# A helical minibinder at the surface of an ArsR family regulator

A tryptophan, with its broad indole ring, is the most distinctive residue of the site considered here, a largely helical surface of an ArsR family transcriptional regulator. Its designed partner is a 63-residue minibinder with two helices joined by a loop.

The target sequence is: MATPSALDRTLAALADPTRRGVVDRLRRRPHPAGELAAAFDMSPPAMSRHLRVLRQTGLVEERIDADDARVRVYSLRPEPFAALRGWLDEVESFWGDPFGAFKAHAERTRGTKPSGGRKSGRPLPPTAPSRPRPT

The starting binder is: SEIVETARKTARVLTNFIRWLRENPGVISPETRRRLINQATTMLADAEQIVRDGEREEAEAAQ

Predicted complex (target, then binder):
């Protein structure tokens, strides 16, 4: 069976509106679990289940509070979001290299070094960026 | 919100990527093309759900 990619896990975790709300708060600052439960009008066990999913998918991390070992503080891990952003940038950029191709998300010509190389200049470009061509 | 904005970008990119894969069958093997369309379609569905929920929440907050 195939293991979901980190991108798949990130999007699946964020498909739940409560978990999106939690991430939105944690993006601004860390929160103890009790604070999050109160903010979402939720029982502590119900919030703990959401936090466990977020922690298990790698979107948040848990720390013990420096002043009270009974308090667990949650903060956002930025790495999965940076990875999502980076992957999207790569997919958008693959239109420029039809060879090397799919390791880098290949797409045909878009007004940069198209397949077939450059002649004494580019063909007259359309008014928009080059679409995938040829492919 | 930034999550919803990221999901909108994700949905746009995946929609274009799936269309490109369908329009360019000879660039990669048929098996690889099928797998990528399937994976991208699943990711697109999740991103679209995030966008729909975010737009609903925004509309409700404006009331």
């Amino acid at each position: 069976m195939a293991t979901p990619s980190a991108l798949d896990r990130t999007l699946a975790a964020l498909a739940d509106p409560t978990r999106r709300g939690v991430v939105d708060r944690l993006r601004r600052r860390p929160h103890p679990a009790g604070e999050l439960a109160a903010a979402f009008d939720m029982s502590p066990p119900a919030m703990s289940r959401h936090l466990r999913v977020l922690r298990q998918t790698g979107l948040v991390e848990e720390r013990i509070d420096a002043d009270d070992a009974r308090v667990r503080v949650y903060s956002l891990r930025p790495e999965p979001f940076a990875a999502l952003r980076g992957w999207l940038d790569e997919v958008e950029s693959f239109w420029g290299d039809p060879f090397g191709a799919f390791k880098a998300h290949a797409e045909r010509t878009r007004g940069t070094k198209p397949s077939g190389g450059r002649k004494s200049g580019r063909p007259l470009p359309p008014t928009a960026p080059s679409r995938p061509r040829p492919t | 919100s930034e999550i919803v904005e990221t999901a909108r970008k994700t949905a746009r990119v995946l929609t274009n990527f799936i269309r490109w894969l369908r329009e360019n069958p000879g660039v990669i093997s048929p098996e690889t093309r099928r797998r990528l369309i399937n994976q991208a379609t699943t990711m697109l569905a999740d991103a679209e759900q995030i966008v729909r929920d975010g737009e609903r929440e925004e509309a409700e907050a404006a009331q």

Every structure and every effect on binding described here comes from computed models of the complex, not from measurement. Each mutant is made from, and compared with, the best design so far, called the incumbent.

## The face of the first helix

T6L replaces Thr6 in the binder's first helix, whose contacts are unknown because the starting design cannot be placed reliably on the target. Under T6L, the interface is predicted to become far stronger, and the mutant becomes the incumbent. Leu6 rests against target Leu84 and Arg85. Leucine is longer and less polar than threonine, which probably suits a surface formed by another leucine and the aliphatic stem of an arginine.

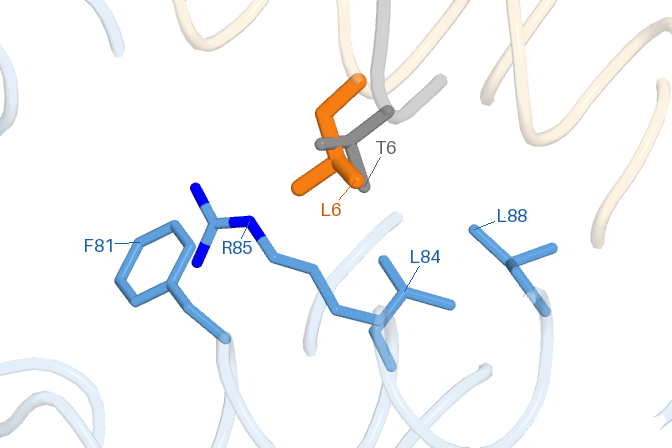
The T6L site, with the old side chain in gray, the new one in orange, and target Phe81, Leu84, Arg85 and Leu88 in blue. Here and below, any dashes link polar atoms that lie close in one sampled model; the description keeps to bonds found in a majority of the models.

Farther along the helix, F17V shrinks binder Phe17, which lies against target Trp87. With F17V in place, the binder is expected to bind about as well as before, and the incumbent stays. The binder settles differently, with Val17 meeting target Trp95. Exchanging one tryptophan contact for another may leave little net change.

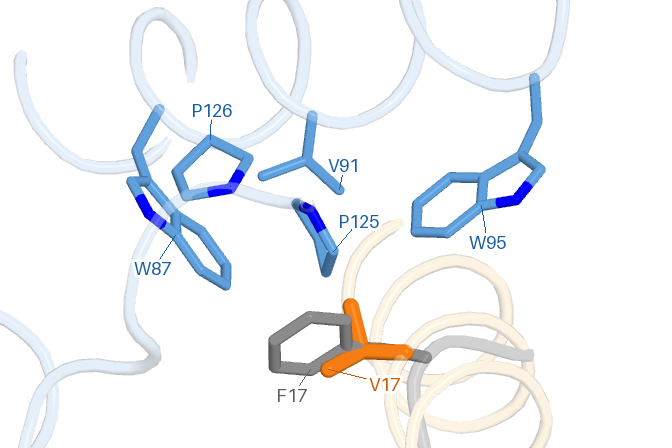
F17V is shown with target Trp87, Val91 and Trp95.

T10Y enlarges binder Thr10, which contacts target Leu11 and Leu88. Against the incumbent, it is predicted to make a far poorer binder. The mutant has no dependable placement, so new contacts cannot be assigned. The space beside these leucines may be too small for an aromatic ring.

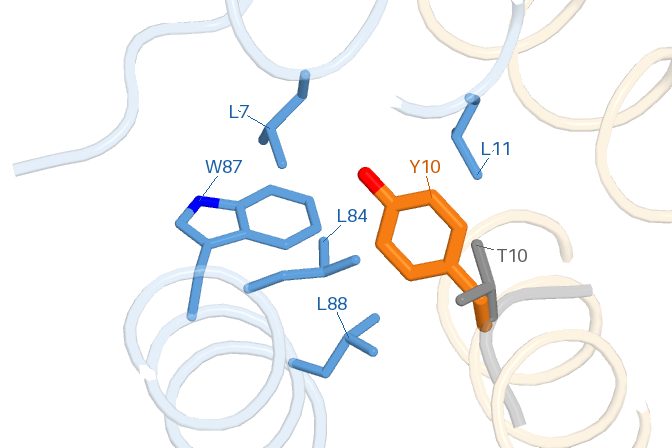
T10Y is shown with target Leu7, Leu11, Leu84, Trp87 and Leu88.

## Around target Leu7 and Trp87

In the second helix, M43A trims binder Met43, which touches target Leu7, Asp8 and Leu11. The binder bearing M43A is modelled to engage the target less tightly than the incumbent does. Ala43 keeps only Leu7, and the binder moves: its Leu14 reaches target Leu7 and its Ala47 reaches target Leu11, while its Asp53 stops packing against target Arg20. The new contacts apparently do not replace the reach of methionine.

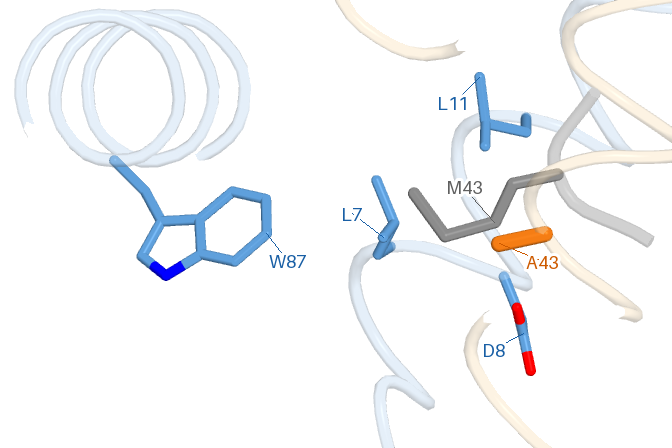
M43A is shown with target Leu7, Asp8, Leu11 and Trp87.

F17H puts histidine in place of binder Phe17, still in contact with target Trp87. Judged against the incumbent, it confers greatly improved predicted binding and is carried forward. His17 touches target Val91, Trp95 and Pro125. Binder Met43 gains target Trp87, while binder Asn16 loses target Trp95. A compact, polar ring seems to fit here better than either phenylalanine or valine.

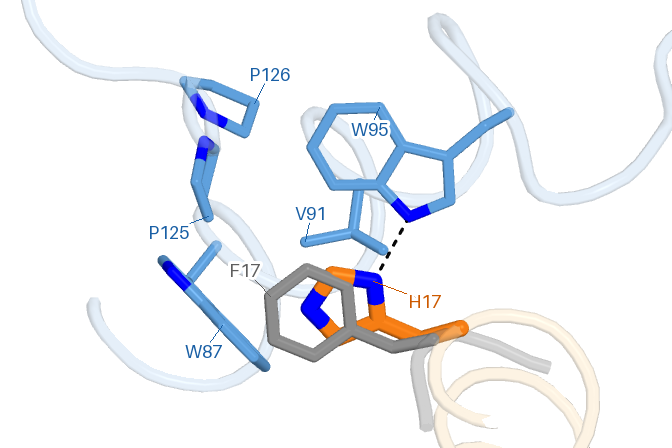
F17H is shown with target Trp87, Val91, Trp95 and Pro125.

M43A is next made in the T6L/F17H background, where binder Met43 spans target Leu7, Asp8, Leu11 and Trp87. The prediction is a much poorer binder than the incumbent. Ala43 again retains only Leu7, and as the binder repositions, its His17 loses target Val91 and Trp95. Methionine may therefore help hold the orientation on which the other helix's contacts depend.

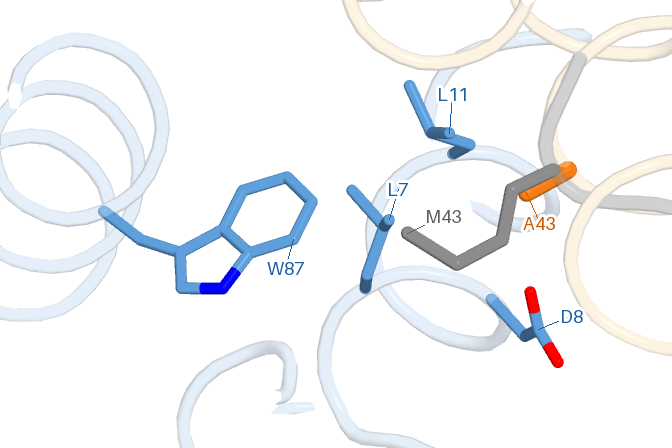
The M43A site is drawn among target Leu7, Asp8, Leu11 and Trp87.

## The loop and the flanks of the site

I28Y alters the binder's loop, where Ile28 leans on target Leu124. Under I28Y, the modelled interface becomes weaker. Tyr28 forms a hydrogen bond to the backbone of target Pro125, and binder Trp20 gains target Phe94. A hydrogen bond must compete with water, and this one may not repay the lost aliphatic contact.

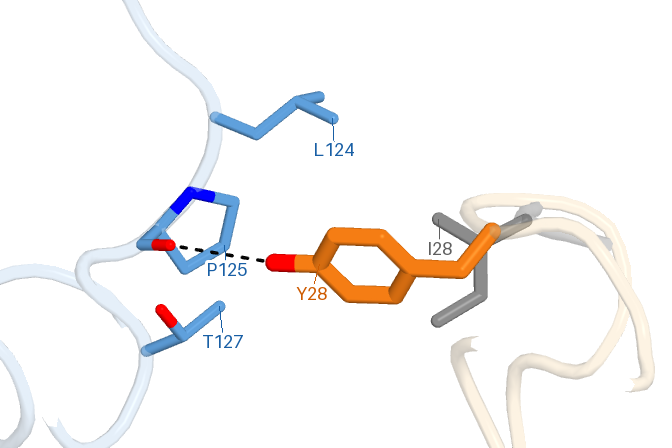
I28Y is shown with target Leu124, Pro125 and Thr127, the old binder being superimposed on the new pose.

L6Y introduces a ring at binder Leu6, which sits against target Leu84 and Arg85. With L6Y in place, the binder is expected to bind far worse. The model no longer settles on a trustworthy complex. Since threonine also fares poorly here, the position seems to need nonpolar bulk without the width or hydroxyl of tyrosine.

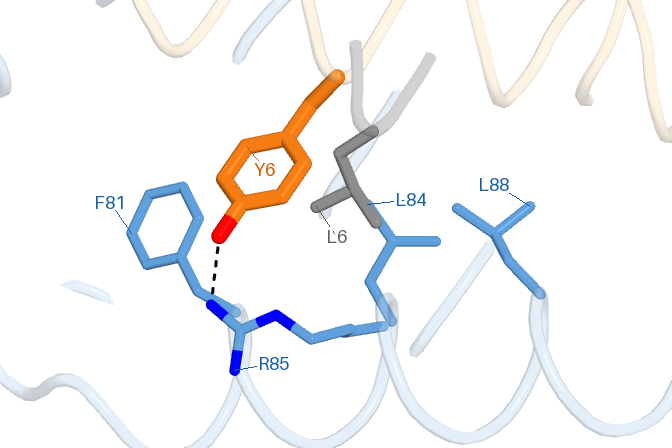
L6Y is shown with target Phe81, Leu84, Arg85 and Leu88.

## The surface from target Asp8 to Val23

D53Y replaces Asp53 of the binder's second helix, which lies against target Arg20 and forms a salt bridge with it. Relative to the incumbent, it is predicted to leave a poorer binder. Tyr53 only grazes the arginine, and in the altered arrangement binder Asn16 meets target Trp95 and binder Ile50 meets target Leu11. Loss of the charge pair is the likely cost.

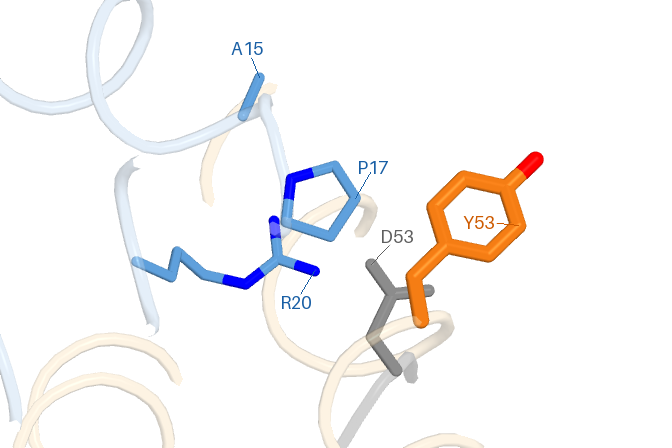
D53Y is shown with target Ala15, Pro17 and Arg20.

Near the start of the first helix, I3R changes binder Ile3, which nestles among target Leu14, Arg20 and Val23. The binder bearing I3R is computed to engage the target far less tightly than the incumbent does. No reliable binding geometry emerges. A long cationic side chain is probably ill suited to a nonpolar patch bordered by another arginine.

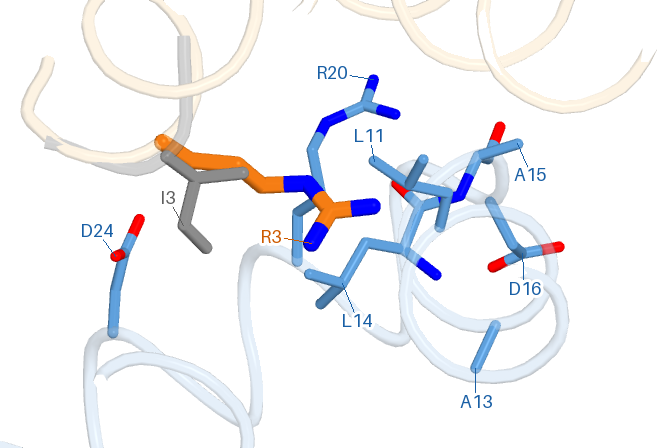
The I3R mutant is overlaid on the earlier design's pose, with target Leu11, Leu14, Asp16, Arg20 and Asp24.

D46E lengthens Asp46 of the binder's second helix, a neighbor of target Leu11 and Ala12. Judged against the incumbent, it confers diminished predicted binding. Glu46 keeps those contacts, and binder Ile3 gains target Phe81, but the carboxylate now approaches target Asp8. Repulsion between the like charges plausibly explains the decline.

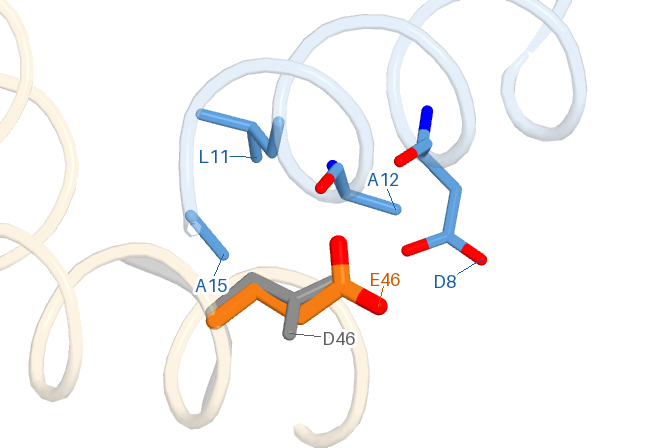
D46E is shown with target Asp8, Leu11, Ala12 and Ala15.

I3Y places an aromatic ring where binder Ile3 meets target Leu14, Arg20 and Val23. The expected result is a far poorer binder than the incumbent. Tyr3 retains only the arginine, although binder Asp46 picks up target Ala15. The ring seems unable to occupy the aliphatic patch as isoleucine does.

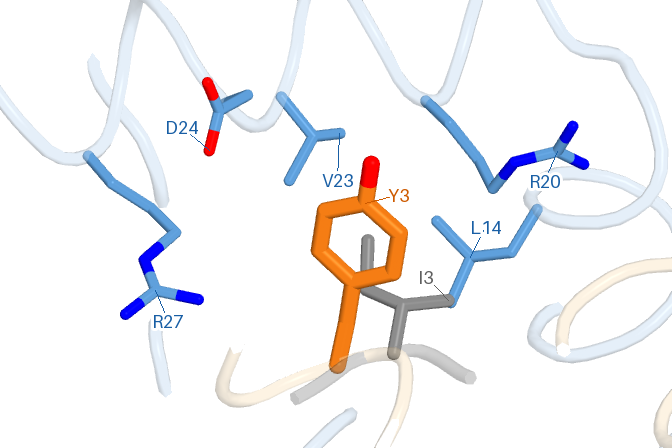
I3Y is shown with target Leu14, Arg20, Val23, Asp24 and Arg27.

I3D puts a short acid in place of binder Ile3, at the same contact with target Leu14, Arg20 and Val23. Under I3D, the interface is predicted to become far weaker. The mutant cannot be positioned with confidence, despite the opposite charge of the nearby arginine. Taken together, arginine, tyrosine and aspartate suggest that compact hydrophobic packing is what matters here.

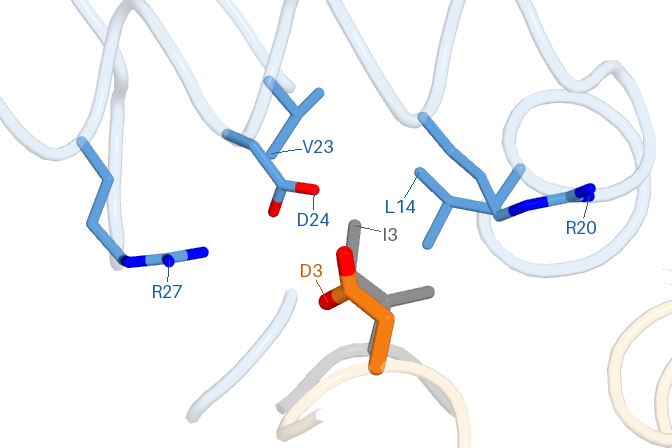
The I3D mutant is overlaid on the earlier design's pose, with target Leu14, Arg20, Val23, Asp24 and Arg27.

## Around target Trp87 and Trp95

L14S makes a small, polar residue of binder Leu14, which abuts target Trp87 from the first helix. With L14S in place, the binder is expected to bind less well. Ser14 scarcely reaches the indole, and the binder slides. Its Asn16 gains target Trp95 and its Trp20 gains target Pro98 and Phe102, while its His17 loses target Trp95 and its Met43 loses target Asp8. The leucine probably braces the helix against the target.

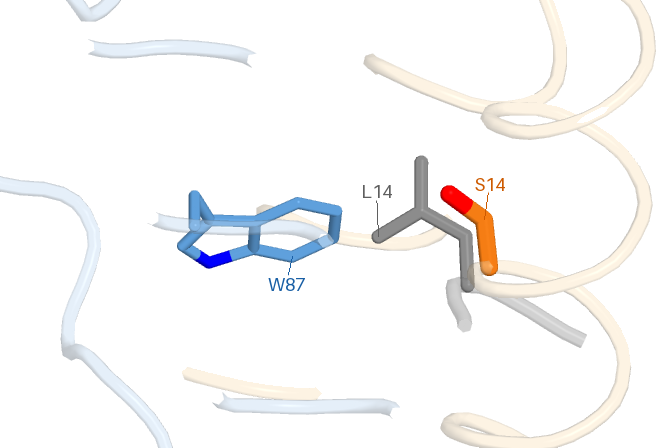
L14S is shown with target Trp87.

W20K exchanges binder Trp20, which rests on target Trp95 from late in the first helix, for lysine. Against the incumbent, it is predicted to make a better binder, and it is carried forward. Lys20 preserves the contact with Trp95, which binder Leu21 now also touches. A slender, flexible chain may lie along the indole while leaving room for its neighbor.

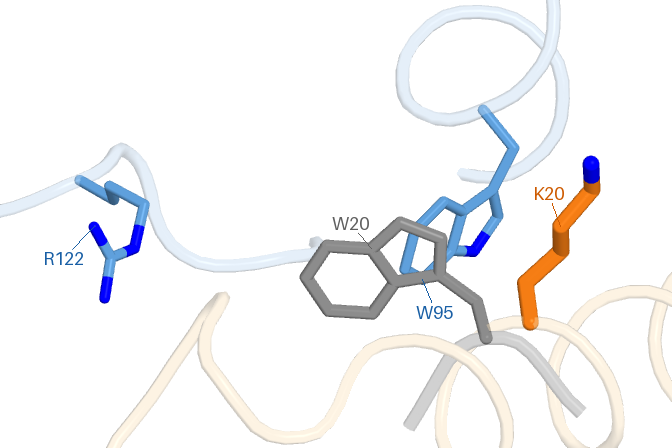
W20K is shown with target Trp95 and Arg122.

H17Y enlarges binder His17, which in the T6L/F17H/W20K incumbent contacts target Val91 and Trp95 and hydrogen-bonds to the latter. The binder bearing H17Y is modelled to engage the target less tightly than the incumbent does. Tyr17 lies against target Trp87 and Val91, without the hydrogen bond. The binder is displaced, so that its Leu21 loses target Trp95 and its Ile28 and Leu36 lose target Pro125. Like phenylalanine, tyrosine sits toward Trp87, apparently a less favorable arrangement than the one histidine allows.

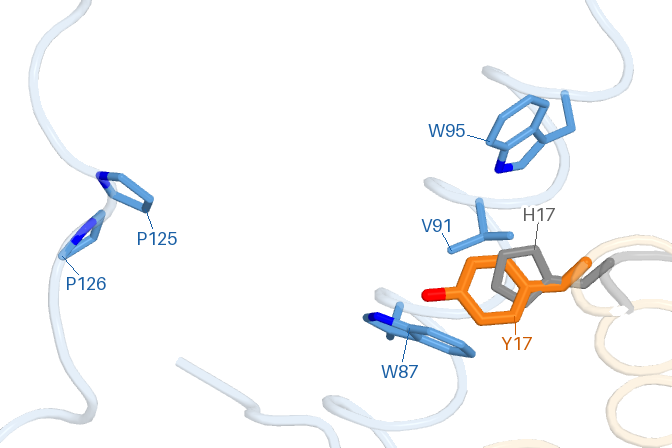
H17Y is shown with target Trp87, Val91, Trp95 and Pro125.

M43H substitutes a polar ring for binder Met43, which reaches target Leu7, Asp8, Leu11 and Trp87. Judged against the incumbent, it confers greatly diminished predicted binding. His43 hydrogen-bonds to target Ser5 and keeps Leu7, Asp8 and Leu11, but not Trp87. Binder Asp46 comes close to the like charge of target Asp8, and binder Thr10 loses target Leu11. As with alanine, the missing property seems to be a long, adaptable nonpolar chain.

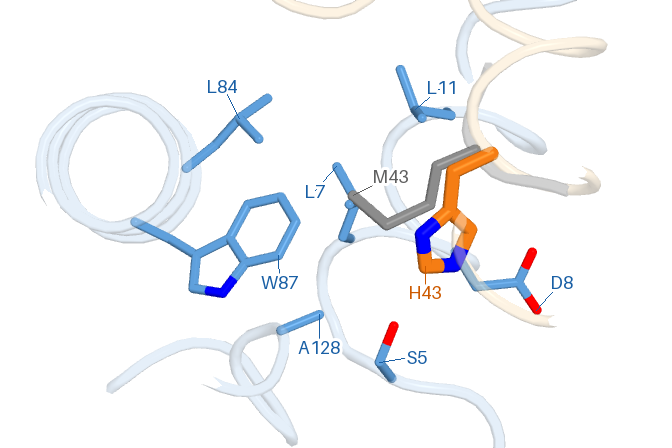
M43H is shown with target Ser5, Leu7, Asp8, Leu11 and Trp87.

## The interface as a whole

The best design of the series is T6L/F17H/W20K, which has a confidently modelled interface and is predicted to bind far better than the start.

Its sequence is: SEIVELARKTARVLTNHIRKLRENPGVISPETRRRLINQATTMLADAEQIVRDGEREEAEAAQ

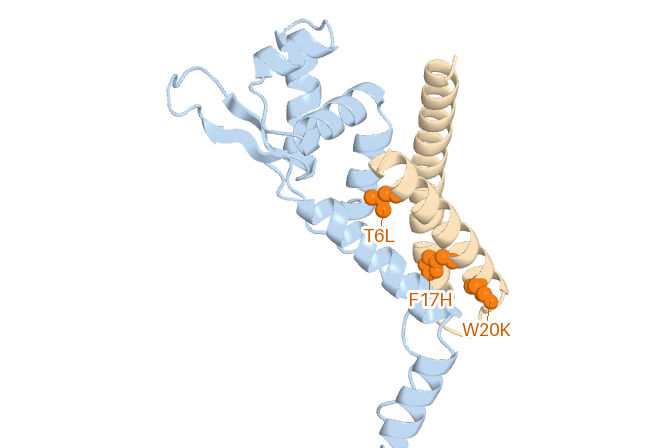
The final complex, with the target in pale blue, the binder in pale orange and the T6L/F17H/W20K side chains as orange spheres.

The predictions favor a binder that covers the target's nonpolar surface with well-fitted, nonaromatic hydrophobic side chains. Binder Ile3 lies on target Leu14 and Val23, binder Leu6 on target Leu84, and binder Met43 between target Leu7, Leu11 and Trp87, and substitutions at these positions can carry large predicted penalties. Binder Leu14 and Ile28 extend the packing to target Trp87 and Leu124, respectively. Around target Trp95, the models prefer a small hydrogen-bonding ring at binder position 17 and lysine over tryptophan at position 20.

Complementary charges border this core, with binder Asp53 favored over tyrosine opposite target Arg20. Binder Glu2, Lys9, Arg12 and Glu57 form modelled salt bridges with target Arg27, Asp89, Glu92 and Arg20, respectively, although no mutant tests them. In the binder, the predictions disfavor tyrosine at positions 3, 6, 10, 17, 28 and 53, either charge at position 3, serine at 14, a short or polar side chain at 43, and a longer acid at 46 that approaches target Asp8.